# Designing a minibinder for a DjlA domain protein

The target is the co-chaperone DjlA N-terminal domain-containing protein from Xanthomonadales.

Target sequence: MTQGEHPAPVGRFGAILRDLGSSIGDLLGGGRLEPEQAVSVEVAFGLLGYLAGVDSIVTSHEAEFVNQLMDELQLSTRARDLAQQAFSRGRKREIAVDAELDRFLATYPRGGAEARRLHDALYRLAAADGRLQPREKAFLDAVTAKLV

Starting binder: MSRLEKFYLILFIAFDLFVSTLAAGKSEEKQRKARAIIEKFREFLEERYREDERRERERRRRQ

This is the structural model for those sequences.
């Protein structure tokens, strides 16, 4: 045990995060993303990035927290890289939003629970700042037209 | 909304979508499990946010 302040309590955070990681593994059905899951993750994170934009600056402390979180959850390197790369492409506006929505709809029908959840998540992120820029409004209108 | 609040909100939304995508089209049992995972993560992030706020208040008192 190190001297001075205790690091984050292993019992509370460690147990919670290990339980979450184990439960996520059960959902994966063997620990790997299926092709449909990978496409859906890529689309969702790309659209999140597109909406968040290049203005989202992450401090070194925030980046360290996210890395530690991913390590504690024991997420595979492929899943981490897929989500991060998709988010980055979206932030740089290097995706075609309509094409990405069409890829999502190939698996999950318009108006279905998955489409509504994606739409709600994007709306909540946009509303967090309390006002919408014209580009954000146009983006949300396009998403609504495809998913609702 | 503060910068820290926005960071935790984005992190939660991303986690919610990730876990929800894994359970999409699966059994009702797996969908319930996904919702439970998401709720536990939300609770974890709330605790981290409160801890960060406590540290910030203590830092400001030393000024």
């Amino acid at each position: 045990m190190t001297q001075g302040e205790h690091p984050a309590p292993v019992g509370r955070f460690g147990a919670i995060l290990r339980d979450l990681g184990s439960s996520i593994g059960d959902l994966l059905g063997g620990g790997r993303l299926e092709p449909e899951q990978a496409v859906s993750v890529e689309v969702a994170f790309g659209l999140l990035g597109y909406l968040a934009g290049v203005d989202s600056i992450v401090t070194s402390h925030e980046a360290e927290f996210v890395n530690q979180l991913m390590d504690e959850l024991q997420l595979s390197t492929r899943a981490r890289d897929l989500a991060q790369q998709a988010f980055s492409r979206g932030r740089k506006r290097e995706i075609a939003v309509d094409a990405e929505l069409d890829r999502f709809l190939a698996t999950y029908p318009r108006g279905g629970a998955e489409a509504r959840r994606l739409h709600d998540a994007l709306y909540r992120l946009a509303a967090a700042d309390g006002r919408l820029q014209p580009r954000e409004k146009a983006f949300l209108d396009a998403v609504t037209a495809k998913l609702v | 909304m503060s910068r820290l609040e926005k960071f935790y909100l984005i992190l939660f939304i991303a986690f919610d979508l990730f876990v929800s995508t894994l359970a999409a089209g699966k059994s009702e049992e797996k969908q319930r499990k996904a919702r439970a995972i998401i709720e536990k993560f939300r609770e974890f992030l709330e605790e981290r946010y409160r801890e960060d706020e406590r540290r910030e208040r203590e830092r400001r008192r030393r000024q």

All structures and binding changes here are computed predictions, unconfirmed by measurement.

## Around target E62 and F65

Can we order F7Y, D16Y, L45V and E47I together without losing binding? No, predicted binding drops, so the starting design remains the current lead. Binder F7 rests against target E62, F65 and V66, while tyrosine keeps only F65, perhaps because its hydroxyl is awkward to bury. Binder Y16 leans more closely on target R117, but V45 loses a faint contact with target F65.

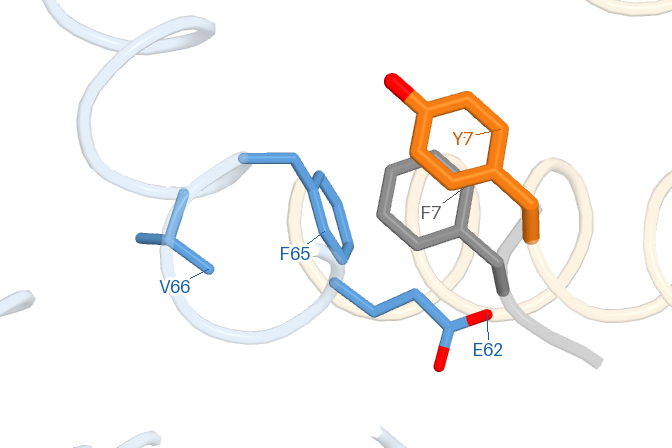
F7Y is shown with the old side chain gray, the new one orange, and target E62, F65 and V66 blue. Only one of the repeated predictions is pictured each time, with dashes for its possible hydrogen bonds; a bond that most other predictions lack is treated as absent in the text.

Is the mutant with R3I, F15L, K33N and E51D an upgrade or a downgrade? Neither; it is a predicted sideways move. The salt bridges from binder R3 and K33 to target E62 and D26 disappear, and binder L15 only grazes target L69 and L73. New contacts near target D26 and L27 may compensate. The current lead stays.

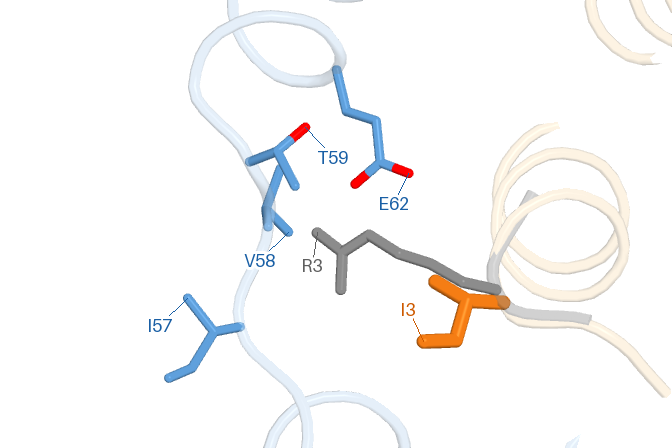
R3I is shown beside target I57, T59 and E62.

If L11I, T21K, E47D and R48W were built together, would they beat the current lead? Probably not; predicted binding falls far short. Binder K21 trades target Q37 for S40 and a salt bridge to E114, and binder W48 adds target A8. However, L11I loosens the hold on target F65 and L69, and E47D that on target F13. No single edit can be blamed.

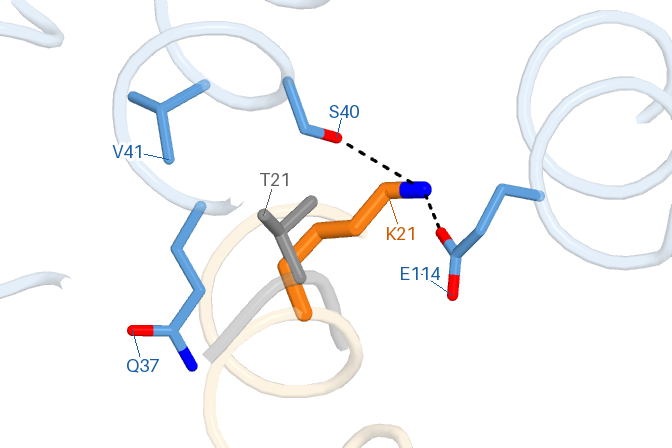
T21K is shown among target Q37, S40, V41 and E114.

## The nonpolar faces of the binder's helices

What does L22F do to complex formation? It is predicted to leave it about the same. At the end of binder helix 1, leucine meets target L27 and L28, while phenylalanine lies against target L28, R32, L33 and Q37. The wider reach may be offset by a lost backbone hydrogen bond to Q37. The edit is not kept.

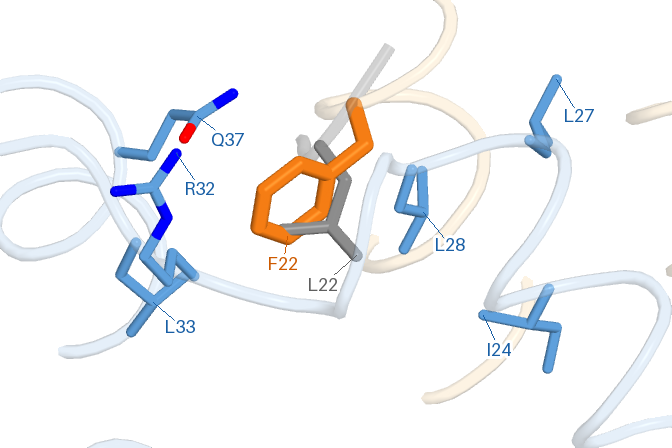
L22F is shown with target L27, L28, R32, L33 and Q37.

Could we make A14L and keep our binding? No, it is expected to drop. In helix 1, alanine touches target F45, and leucine reaches target L48 and F87 as well. Those added contacts do not explain the loss, though the bulk might shift how the helix sits.

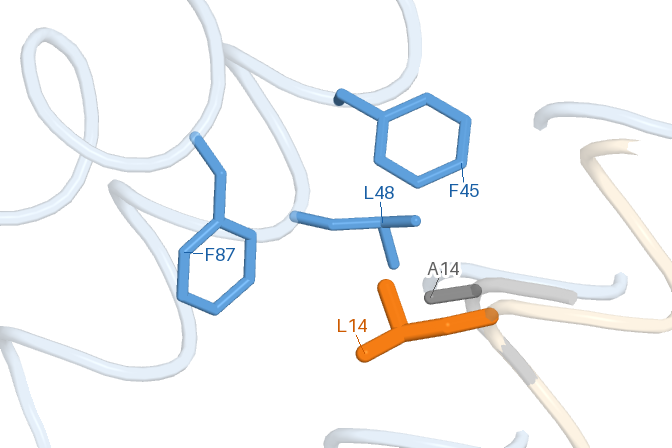
A14L is shown against target F45, L48 and F87.

Is F44Y a step up or down? Neither; predicted binding is about level, and the current lead stands. This helix 2 ring keeps target F13 and L17 but exchanges F65 and L69 for I16, suggesting room to settle in more than one way.

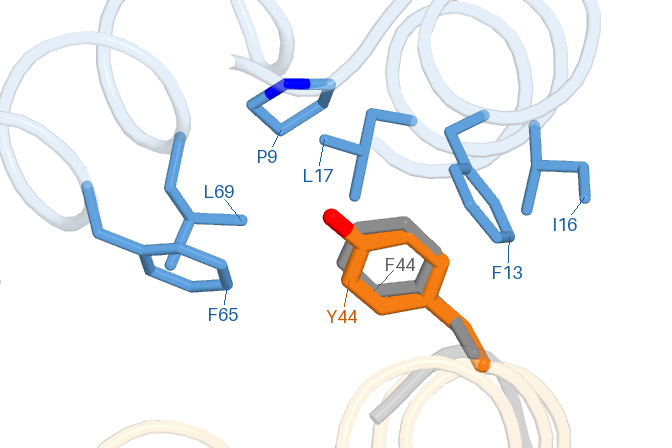
F44Y is shown among target F13, I16, L17, F65 and L69.

Would a mutant carrying R3I, A14M, K40Y and R48Y outdo the current lead? Probably not; they are predicted to be even, so nothing carries forward. Binder M14 adds target F87, binder Y40 adds target I16, and binder Y48 keeps target F13 and F65. The extra nonpolar contact may balance the loss of binder R3's bonds to target I57 and E62.

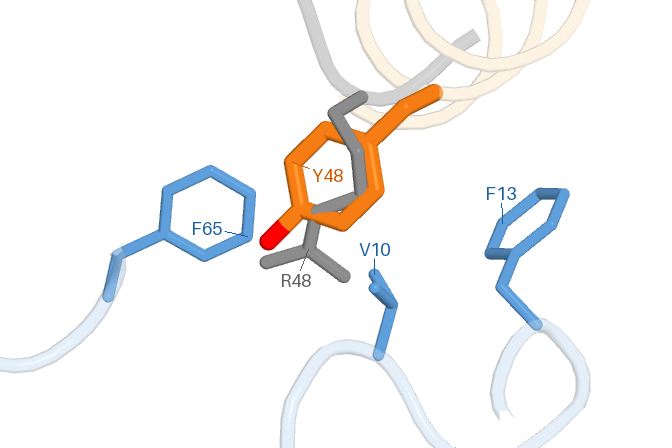
R48Y is shown near target V10, F13 and F65.

How do K6L, L9I, F18I and A23G affect complex formation? It is predicted to be disfavored. Binder F18 spans target V41, F45 and L75, whereas the smaller isoleucine keeps only F45. K6L also removes a salt bridge to target D129. Either loss could outweigh the closer contact of binder L6 and I9 with target A128.

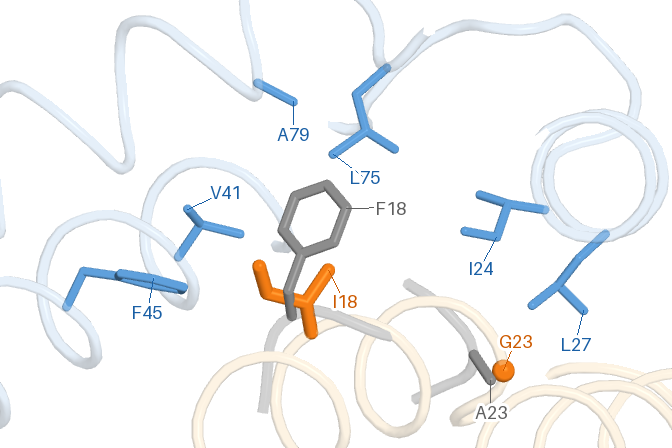
F18I and A23G are shown with target L27, V41, F45 and L75.

## Around target S40 and L20

Can we order L17W without giving up binding? Yes, predicted binding improves greatly, and this mutant becomes the current lead. In helix 1, leucine lies against target L48, R117, L118 and A121. Tryptophan keeps R117 and L118, reaches A44 and F104, and hydrogen-bonds to target S40, as binder T21 now does too. A broad ring with a hydrogen-bond donor seems to suit this greasy pocket with its polar edge.

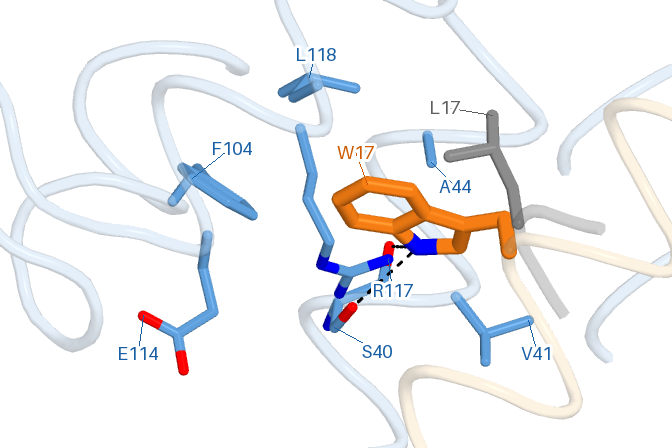
L17W is shown among target S40, A44, F104, R117 and L118.

Is I37L an upgrade or a downgrade? Neither, by prediction, so isoleucine stays. In helix 2, leucine preserves the contacts with target S23 and I24 and adds L20. This surface apparently accepts either shape of an equally large nonpolar side chain.

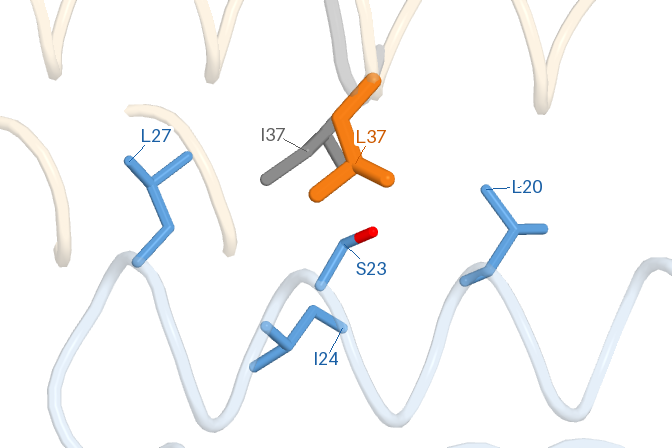
I37L is shown beside target L20, S23, I24 and L27.

Suppose we built A23V, A24S, I37V and E51L: would that beat the current lead? Probably not; predicted binding falls short. Binder V23 gains target L27, and binder S24 hydrogen-bonds to target E114. The shorter binder V37, however, leaves target S23 and I24 for L20, and binder W17 loses its bond to the backbone of target S40. These losses may outweigh the gains.

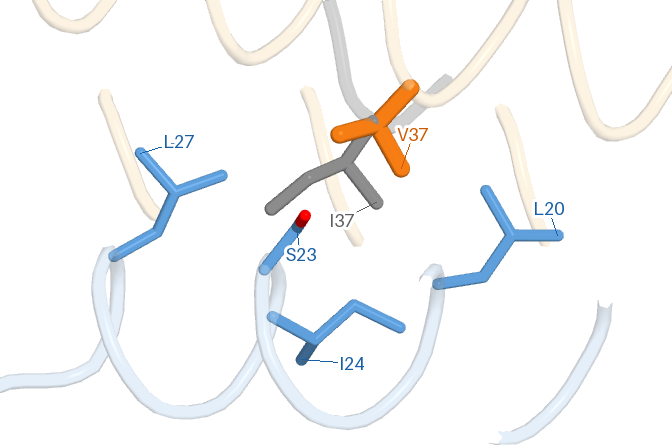
I37V is shown beside target L20, S23, I24 and L27.

What should we expect from M1L, L9M, F41Y and R62K? Complex formation is predicted to be disfavored. Binder L1 adds target D129, but L9M weakens the contact with target L125, and F41Y gives up target L69. Binder position 62 has no lasting target contact either way.

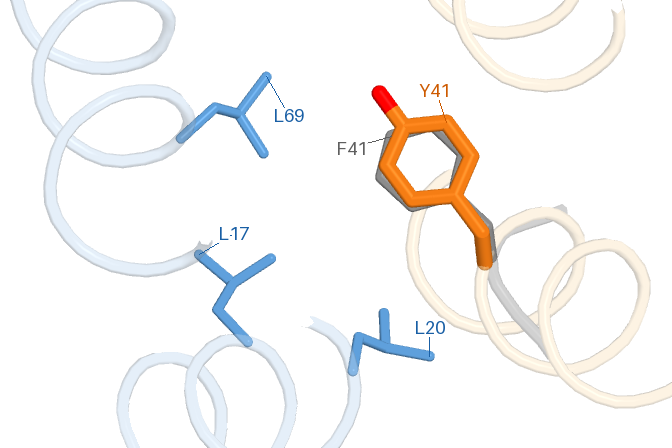
F41Y is shown with target L17, L20 and L69.

Can we make F41Y alone without losing binding? No, predicted binding drops. On helix 2, phenylalanine bridges target L20 and L69, while tyrosine keeps only L20. A hydroxyl is probably unwelcome between these leucines, which could also account for the previous mutant's result.

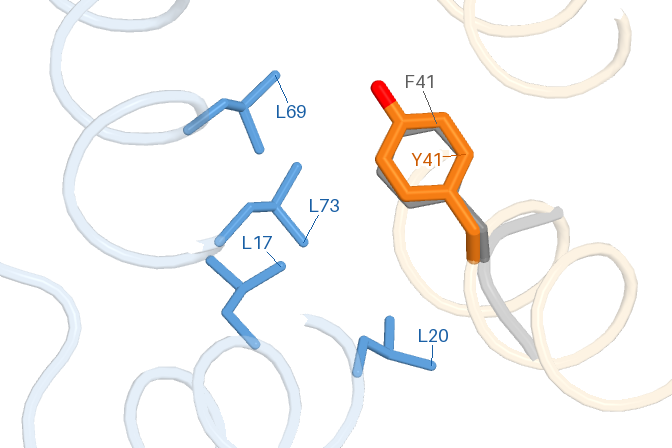
F41Y is shown with target L17, L20, L69 and L73.

## Along binder helix 1 and its neighbors

Do F7M, T21S, A23G and K30L make an upgrade or a downgrade? A large predicted downgrade. F7M loses target V66, while K30L keeps target L27. T21S gives up hydrogen bonds to target Q37 and S40, and binder W17 loses its own bonds to S40. Disturbing that polar cluster is a plausible cause, though no edit is isolated.

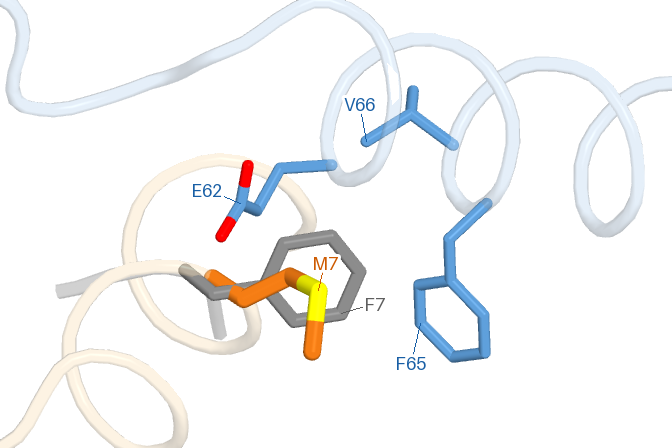
F7M is shown against target E62, F65 and V66.

If built, would the mutant with I10V, F12D, L22F and F44L beat the current lead? Most likely, yes; predicted binding improves, and all these edits carry forward. F12D replaces a ring resting on target R124 with a complementary charge, forming a salt bridge. Binder V10 keeps target F87 and L125, and binder L44 adds target F65. Binder F22 trades target L27 for L33, Q37 and V41. Since L22F alone was neutral in the starting design and the others are not isolated, the credit belongs to the set.

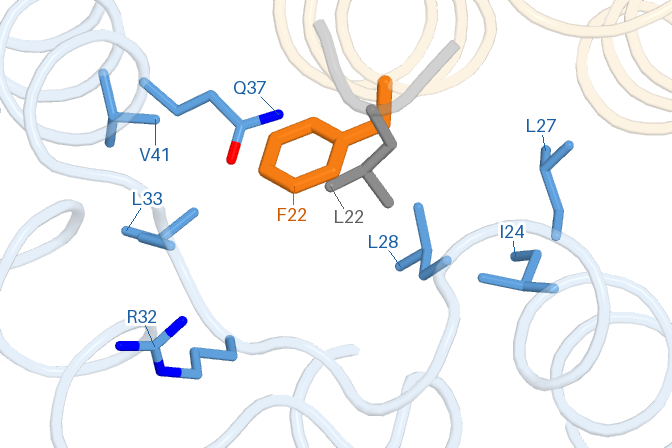
L22F is shown among target L27, L28, L33, Q37 and V41.

What happens to complex formation with L11W, W17I, E51Y and R55N? It is predicted to be strongly disfavored. Binder W11 adds target V66, L69 and M70, but W17I abandons target S40, V41, F45 and R117, probably leaving the pocket underfilled. E51Y also breaks a salt bridge to target R12, and R55N a hydrogen bond to target H61.

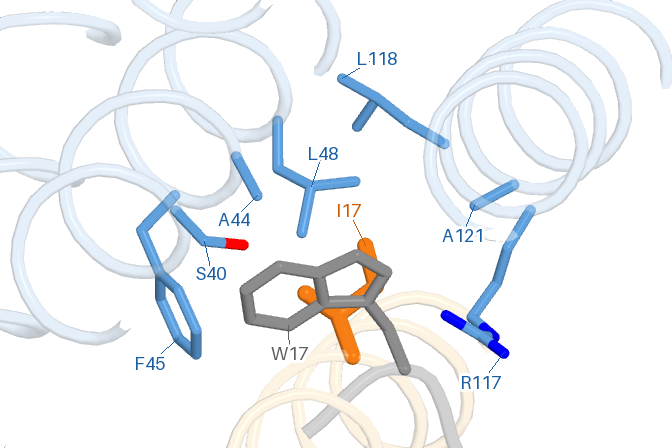
W17I is shown among target S40, A44, F45, R117 and A121.

## The whole interface

The best design carries I10V, F12D, L17W, L22F and F44L. Its interface is modelled with confidence, and it is predicted to bind far better than the start.

Final binder: MSRLEKFYLVLDIAFDWFVSTFAAGKSEEKQRKARAIIEKFRELLEERYREDERRERERRRRQ

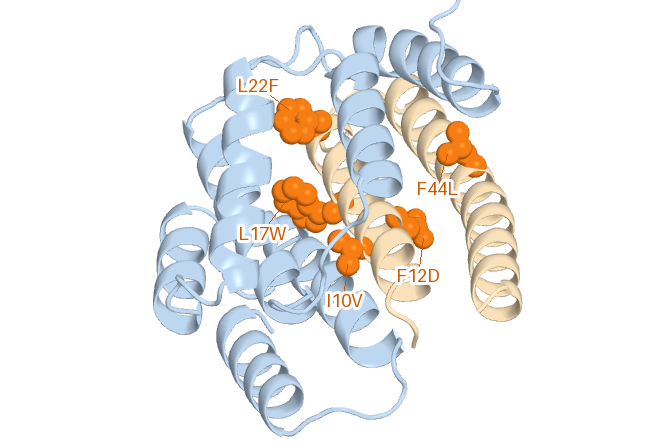
The final complex is shown with the target pale blue, the binder pale orange and the changed side chains as orange spheres.

So what does this target want? Above all, the predictions favor tryptophan at binder position 17, in the pocket by target S40, A44 and R117. Its bulk may matter more than its hydrogen bonds, which are absent from the final model. They also favor phenylalanine over tyrosine at binder 41 and, on evidence from combined edits, keeping binder F7, L11, F18 and T21. An acid at binder 12, facing target R124, belongs to a favorable set.

Binder positions 22, 37 and 44 accept more than one sizeable, mostly nonpolar side chain. The predictions argue against leucine at binder 14, a hydroxyl at 41 and smaller side chains at 17 or 18, and they do not reliably reward an edit just for touching more of the target.